# Side-chain swaps in an antibody Fv against a Hyphomicrobium DnaJ domain-containing protein

The starting design was an antibody Fv modelled against a DnaJ domain-containing protein from Hyphomicrobium. Residues are numbered sequentially along each chain.

Target sequence: MQDLTALRVAIDILQVPSRMHATRSKPLPDGVGLLLSVAAGDEQVTANASRTTARSPEFLLEAAQFFVEQILLSPTSDSYRILGADRTATAIELRRNMALLLKILHPDHYQNVQRSIFAGRVTEAWNNLKTLERRNTYDAGRDTHAEEEHSRVPANRAAQWPPAIARHSQSSSRPIRRRRPLRRALLDFLAHFRA

Starting Fv: VH: EVQLVQSGAEVKKPGESLKISCKGSGYPFEFYAIGWVRQMPGKGLEWMGIINPEYSITRYSPSFQGQVTISADKSISTAYLQWSSLKASDTAMYYCARLLGPLSPSYFSIWGQGTMVTVSS VL: DIQMTQSPSTLSASVGDRVTITCRASQSISNNLAWYQQRPGKAPKLLIYKVSTLYSGVPSRFSGSGSGTEFTLTISSLQPDDFATYYCQHFDSSSGLWTFGQGTKVEIK

Here is the predicted structure of the unmutated complex.
Amino acid sequence: MQDLTALRVAIDILQVPSRMHATRSKPLPDGVGLLLSVAAGDEQVTANASRTTARSPEFLLEAAQFFVEQILLSPTSDSYRILGADRTATAIELRRNMALLLKILHPDHYQNVQRSIFAGRVTEAWNNLKTLERRNTYDAGRDTHAEEEHSRVPANRAAQWPPAIARHSQSSSRPIRRRRPLRRALLDFLAHFRA
Amino acid sequence: EVQLVQSGAEVKKPGESLKISCKGSGYPFEFYAIGWVRQMPGKGLEWMGIINPEYSITRYSPSFQGQVTISADKSISTAYLQWSSLKASDTAMYYCARLLGPLSPSYFSIWGQGTMVTVSS
Amino acid sequence: DIQMTQSPSTLSASVGDRVTITCRASQSISNNLAWYQQRPGKAPKLLIYKVSTLYSGVPSRFSGSGSGTEFTLTISSLQPDDFATYYCQHFDSSSGLWTFGQGTKVEIK
Repeated sequence: MQDLTALRVAIDILQVPSRMHATRSKPLPDGVGLLLSVAAGDEQVTANASRTTARSPEFLLEAAQFFVEQILLSPTSDSYRILGADRTATAIELRRNMALLLKILHPDHYQNVQRSIFAGRVTEAWNNLKTLERRNTYDAGRDTHAEEEHSRVPANRAAQWPPAIARHSQSSSRPIRRRRPLRRALLDFLAHFRA
Repeated sequence: EVQLVQSGAEVKKPGESLKISCKGSGYPFEFYAIGWVRQMPGKGLEWMGIINPEYSITRYSPSFQGQVTISADKSISTAYLQWSSLKASDTAMYYCARLLGPLSPSYFSIWGQGTMVTVSS
Repeated sequence: DIQMTQSPSTLSASVGDRVTITCRASQSISNNLAWYQQRPGKAPKLLIYKVSTLYSGVPSRFSGSGSGTEFTLTISSLQPDDFATYYCQHFDSSSGLWTFGQGTKVEIK
């Protein structure tokens, strides 16, 4: 059975866009892999989903692409979330999602600056996670960065894991420094209509 | 339910200004680009330009660069096509059209009904 | 820039006929190709996108095919509502331009 949960969330936020903020702050729903296939235009997956949801293939494509743009590529998304995943994802899952995302974001090298910005973020996310060594470094950096944002502890790091803070590790390569809202990222994306 | 509704027909004289509108409904307007297409009497379709309403960022066909101004007011879900000084050769039907999806800029899936602009002395 | 040329410019046909319209690109293009129908006095409607994908609600008698420089729209059995002008359209992602063919008018014989 295909897991349509993520696609149903995508439909909901397309119809009620004010729900984007809540969706951005929650864990990703199950079935993002299927959603990515729909967003990439997979004819069979989309036809099956269309039959089940009673929505046109084009509406499902709209919803899935809206989810990719507004939820996965939110300015605050970490590398896992950009790839439609979380820290439990396998390397196979991350690679598959990366390939689908790049198919969705299909820019020519120099001509589609808006899509190149989004594609660049996907490529960077994959580079952060593509080997066990890089993934371990990324996870360590993320835990340290998250602790620094929550508290300014003058003392040592990681030596102690108070249960409330012990999640540790800072992302070493992250564009988390981006404090800008999603509209700013979309503005940069759309500044050049070279699709 | 998703639709683009354009302003009514216009009869103008050369040298007059004009701004025609395209109002979108049934979808989150600001996240889909709107293109403008000209059709001269008895002729084919010509792409004029496109706007992303969220940021009012435009791109024009080389044939129309400097000839018209495309704008949008996302607070009222409306895109505009504007001339500062009409010419008789601007007599045409003008369509607005929305792209298929927010990341699929290739195809115009939703079209307005058109606005006929007639420019004559 | 890429030019799209349609043939024929006009054709006359009867209800039930098989109709084929050709769109030729001035150079090899991607699958960013669509077909639109415009009935007299009406706005264009999207028929087919990605060369061969029928837009929802479009009758199955319409089909598209092609690659490279040559693309076709086929109506397998012409119906009264199909007397209209048909346009192909390409989007060139490298230049950021939308280009329409000049149109093919299908008239009743």

CDR-H3 lay across a helical surface, with heavy-chain L103 among target Q65, V68, E69, I104, L105 and F118. Heavy-chain P28 and F31 rested against target F66. Target E62 made a salt bridge with heavy-chain R98 and a hydrogen bond with heavy-chain Y32, while light-chain Y49 and S56 hydrogen-bonded to target E58.

All structures and binding effects here were computed, not measured.

## Heavy-chain A33->W/Y55->F

This variant was predicted to bind far worse than the start. Neither position touched the target consistently, before or after. The Fv moved, however, and light-chain K50 lost its hydrogen bond to the target G41 backbone. Tryptophan may have crowded the neighbouring loops, though the swaps were not separated.

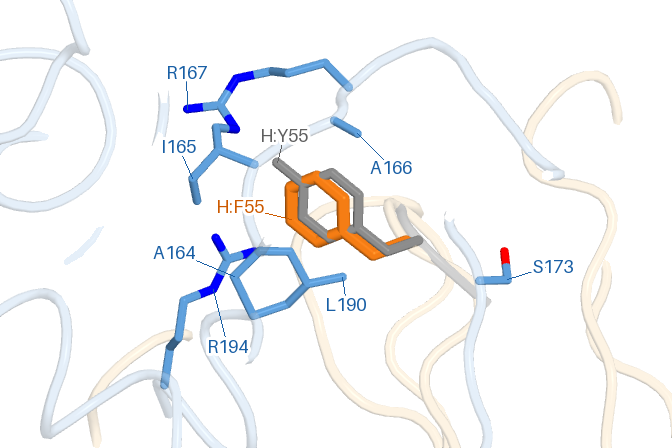
Heavy-chain Y55->F near target R167, L190 and R194, with the old binder laid onto the new pose (old side chain gray, new orange, target blue). Each close-up shows one of several predicted models, with close polar atoms joined by dashes; a bond that most other predictions lack is treated as absent in the text.

## Heavy-chain N52->S/L103->F

Predicted affinity was lower. Position 52 had no lasting contact either way. At the tip of CDR-H3, phenylalanine kept leucine's packing partners and reached target Y110, but lost the backbone hydrogen bond to target R115. The ring may have fitted awkwardly, since the Fv shifted and again gave up its bond to target G41.

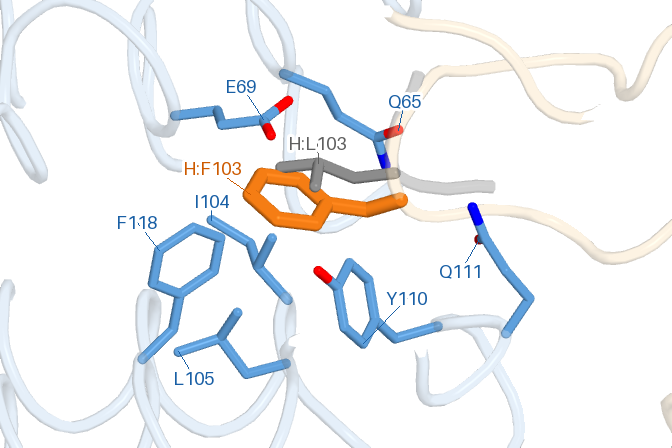
Heavy-chain L103->F among target Q65, I104, L105, Y110 and F118.

## Heavy-chain F31->I / light-chain S93->N

Predicted binding was weaker. In CDR-H1, the smaller isoleucine kept target F66 but no longer reached Q70, a plausible cost. In CDR-L3, serine had only grazed target D108, and asparagine merely brushed D108 and H109 as the Fv repositioned.

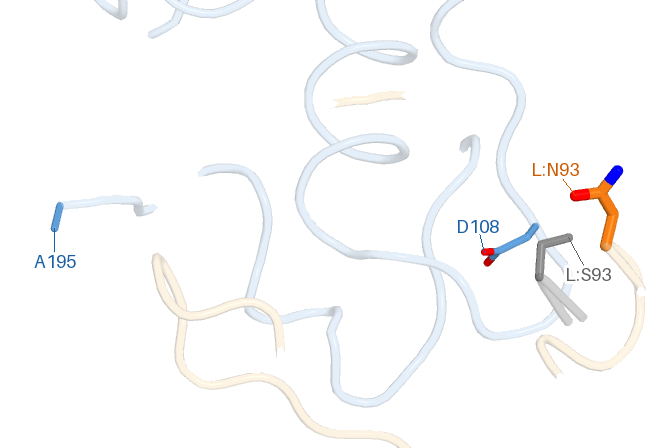
Light-chain S93->N beside target D108.

## Heavy-chain F31->N / light-chain L54->Y

These swaps were predicted to be strongly deleterious, and the Fv could not be placed reliably. Light-chain L54 had only skimmed target E58, whereas heavy-chain F31 had covered target F66 and Q70. Trading that ring for a small amide seems the likelier cause.

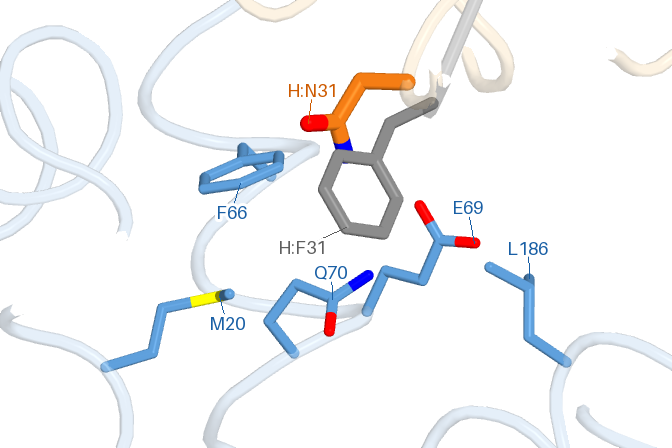
Heavy-chain F31->N near target M20, F66 and Q70, with the variant laid onto the earlier pose.

## Heavy-chain A33->G

Predicted affinity was higher, making this variant the current lead. Alanine had made no regular contact, and glycine came only lightly against target Y110. Removing the methyl may have let the Fv settle into its new position, which would also fit the poor showing of tryptophan here.

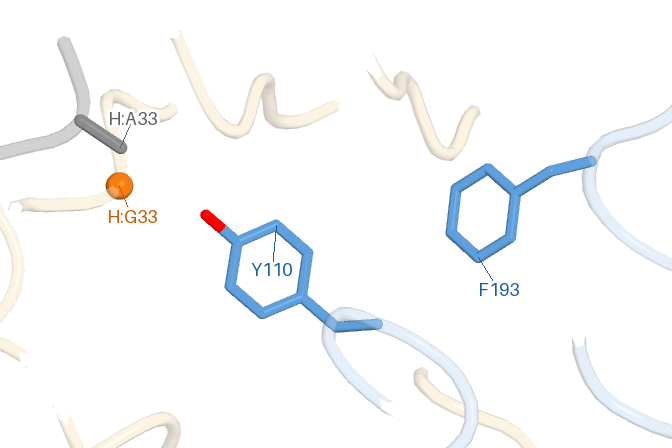
Heavy-chain A33->G near target Y110 and F193.

## Light-chain F91->D

This single swap was predicted to bind far worse than the current lead. The CDR-L3 phenylalanine had grazed target D108; aspartate grazed H109 instead, and the Fv moved. An acid near D108 may be repelled, or the ring may have supported the binder's own loops.

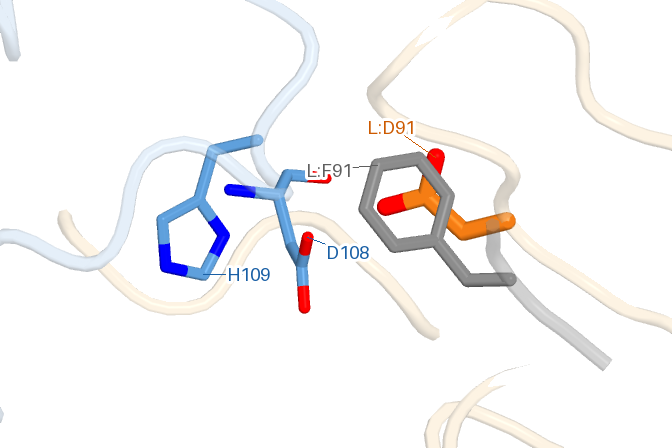
Light-chain F91->D beside target D108 and H109.

## Heavy-chain P28->I

Predicted binding was much weaker. Isoleucine kept target F66 and exchanged L14 for P17, while heavy-chain L103 gained contact with target R115. These changes hardly explain so large a drop. Proline's rigidity may have helped shape CDR-H1.

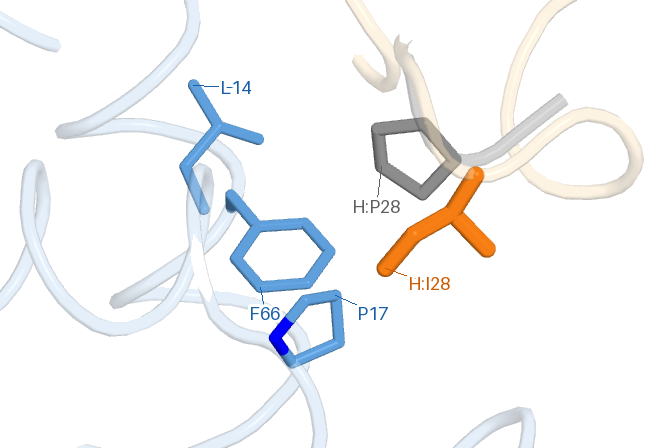
Heavy-chain P28->I against target L14, P17 and F66.

## Light-chain K50->I/S56->D

Predicted affinity was far lower, with no dependable binding position. In CDR-L2, lysine had hydrogen-bonded to the target G41 backbone, and serine to target E58 through both backbone and side chain. Isoleucine's side chain cannot donate a hydrogen bond, and aspartate would put an acid beside E58, so either could have hurt.

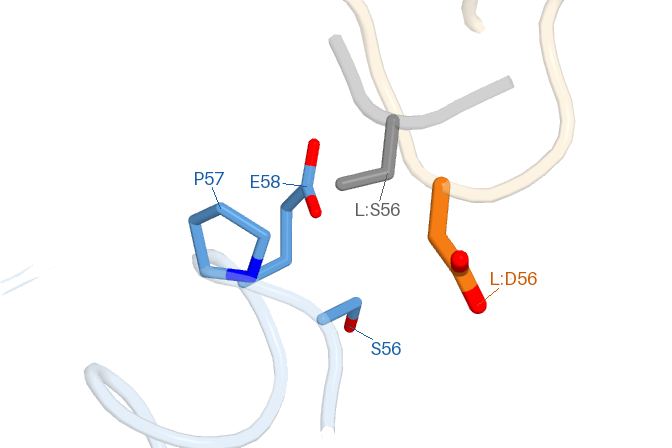
Light-chain S56->D near target S56, P57 and E58.

## Heavy-chain E54->Q/I57->D

This CDR-H2 pair was predicted to be beneficial and joined A33->G in the current lead. Heavy-chain E54 had sat close to target E69, and neutral glutamine probably eased that repulsion. As the Fv adjusted, position 57 went from brushing target Y110 to brushing N112 and V113, polar-edged surroundings that may suit aspartate. Neither swap was tested alone.

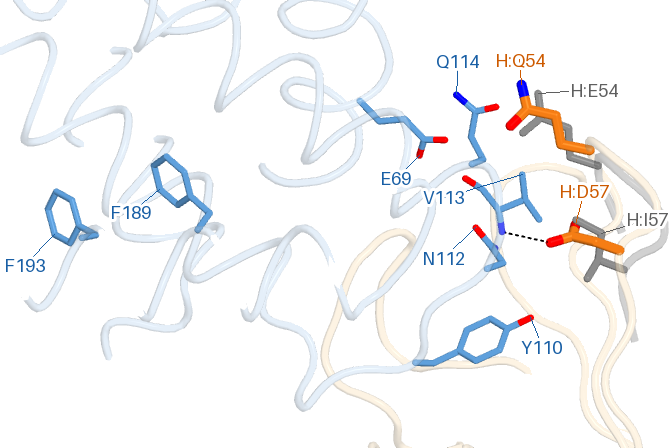
Heavy-chain E54->Q/I57->D near target E69, Y110, N112 and V113.

## Heavy-chain R59->Q/G101->A

The variant was predicted to bind better, and both swaps were carried into the current lead. Arginine had leaned on target Y110, whereas glutamine only skimmed Y110 and Q111. In CDR-H3, alanine turned glycine's glancing contacts into packing against target L61. Its methyl may have filled a small hydrophobic gap, though the credit cannot be divided.

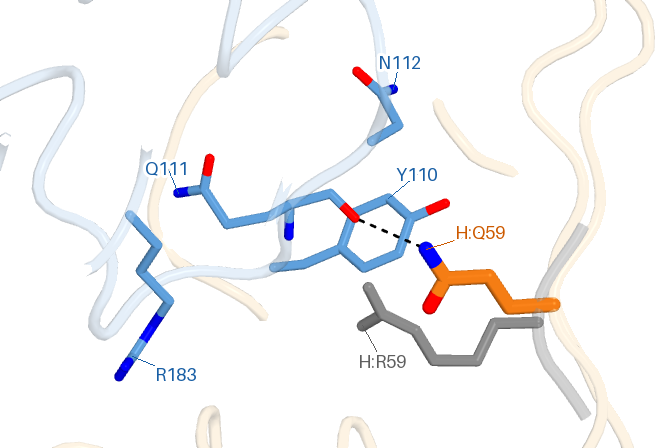
Heavy-chain R59->Q near target Y110, Q111 and N112.

## Heavy-chain N52->D/P102->W

Predicted binding was far weaker, and no reliable complex emerged. By now heavy-chain N52 hydrogen-bonded to target Y110 and N112, while heavy-chain P102 nestled against target E62, Q65 and F66. Aspartate lacks the amide's donor group, and tryptophan was probably too large for proline's niche.

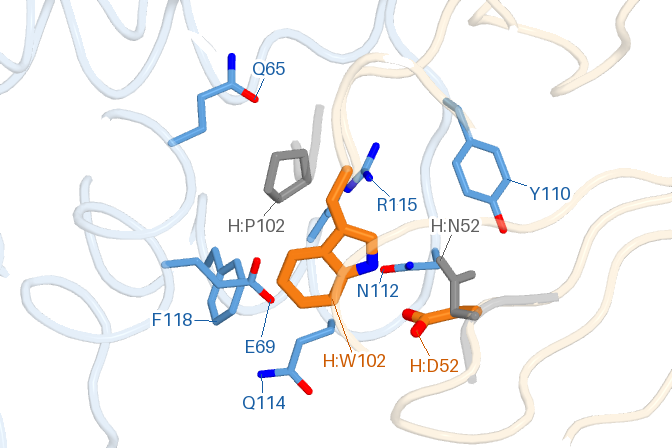
Heavy-chain N52->D/P102->W near target Q65, E69, Y110 and N112, with the variant laid onto the earlier pose.

## Light-chain S93->E

This swap was predicted to be highly deleterious. In the current lead, serine hydrogen-bonded to target D108 and R183. Glutamate, longer and probably repelled by D108, lost both and just grazed target L190. The displaced Fv also lost heavy-chain contacts with target E62, Y110 and Q114.

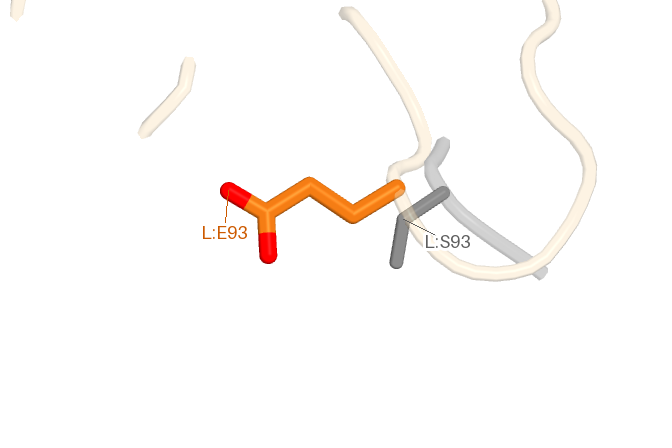
Light-chain S93->E, with the old binder laid onto the new pose and no target residue close enough to draw.

## Heavy-chain L103->F / light-chain S93->N

Predicted affinity fell sharply, and the Fv's placement became uncertain. Both swaps had appeared in earlier pairs with weaker predicted binding. Here they enlarged a leucine enclosed by the target's helices and a serine bonded to target D108 and R183, so crowding at either site was plausible.

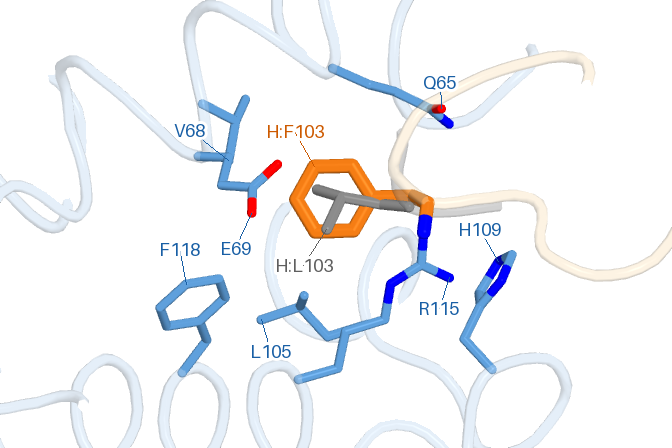
Heavy-chain L103->F among target Q65, V68, L105, R115 and F118.

## Heavy-chain Y32->F/Q59->W

This variant was predicted to bind worse. Without the hydroxyl, position 32 lost its hydrogen bond to target E62, though it still touched E62 and reached L14. Tryptophan pressed against target Y110, but the Fv shifted, and heavy-chain S104 and S106 lost hydrogen bonds to the backbone of target I104 and Y110. The added packing apparently did not compensate.

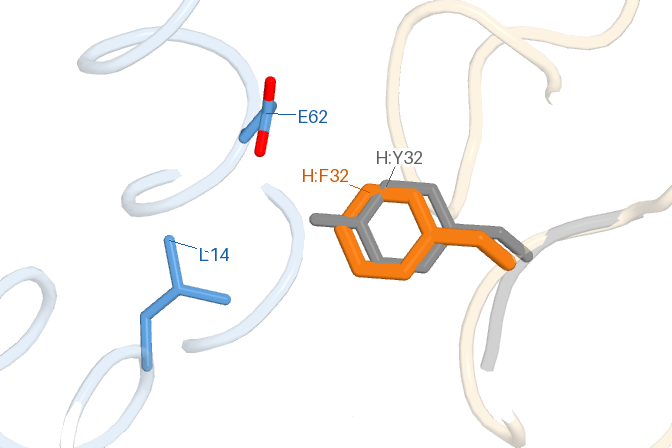
Heavy-chain Y32->F beside target L14 and E62.

## Heavy-chain P102->A/L103->Y

The pair was predicted to bind much worse and gave no trustworthy placement. Alanine would loosen CDR-H3 where proline met target Q65 and F66. Tyrosine would push a bulky, polar-tipped ring toward target V68, L105 and F118, where leucine had fitted. Either could explain the result.

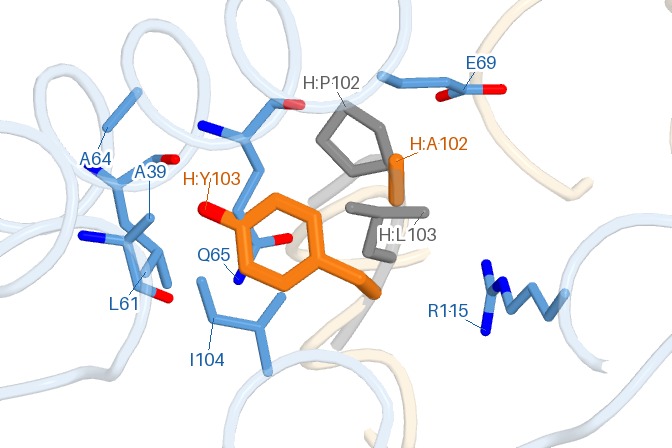
Heavy-chain P102->A/L103->Y near target L61, Q65, I104 and R115, with the variant laid onto the earlier pose.

## Heavy-chain S104->N / light-chain S93->T

Predicted binding was considerably weaker. Asparagine kept the backbone bond to target Q65 but lost serine's other hydrogen bonds, to Q65 and I104, and its contact with H109. Threonine kept the bond to target D108 but not R183. The Fv moved, and light-chain F91 came away from target H109 and Y110, suggesting little room for extra bulk.

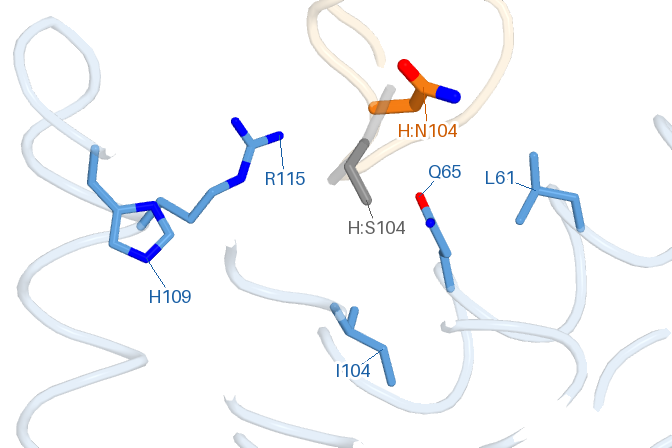
Heavy-chain S104->N near target Q65, I104 and H109.

## What this target wants from a binder

The best design carried heavy-chain A33->G/E54->Q/I57->D/R59->Q/G101->A and an unchanged light chain. Its predicted binding was far stronger than the start's, with a confidently modelled interface.

Final Fv: VH: EVQLVQSGAEVKKPGESLKISCKGSGYPFEFYGIGWVRQMPGKGLEWMGIINPQYSDTQYSPSFQGQVTISADKSISTAYLQWSSLKASDTAMYYCARLLAPLSPSYFSIWGQGTMVTVSS VL: DIQMTQSPSTLSASVGDRVTITCRASQSISNNLAWYQQRPGKAPKLLIYKVSTLYSGVPSRFSGSGSGTEFTLTISSLQPDDFATYYCQHFDSSSGLWTFGQGTKVEIK

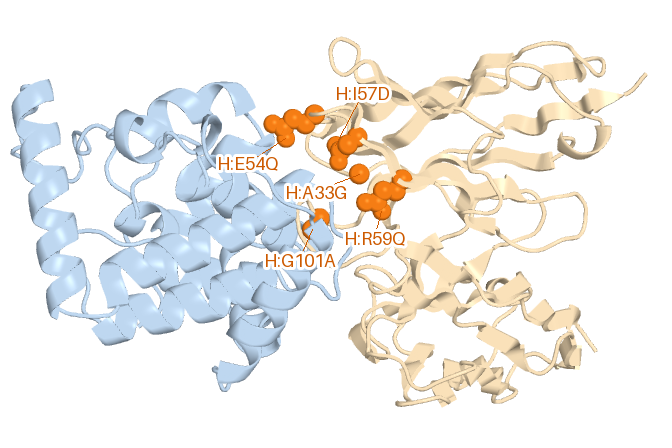
The final complex, with the target pale blue, the binder pale orange and the changed side chains as orange spheres.

The predictions favored a compact CDR-H3: heavy-chain A101 against target L61, P102 against F66, L103 in the hydrophobic pocket and S104 bonding to Q65 and I104. Around target F66, they favored rigid heavy-chain P28 and aromatic F31. Target E62 and E58 were served by hydrogen-bond donors and a positive charge, from heavy-chain Y32 and R98 and light-chain Y49 and S56.

The target loop from D108 to N112 suited small polar groups at heavy-chain 52 and light-chain 93, an aromatic at light-chain 91 and glycine at heavy-chain 33. Although many swaps were tested only in pairs, the predictions argued against extra bulk at heavy-chain 33 and 102 to 104, and against acids facing target E58, E69 or D108.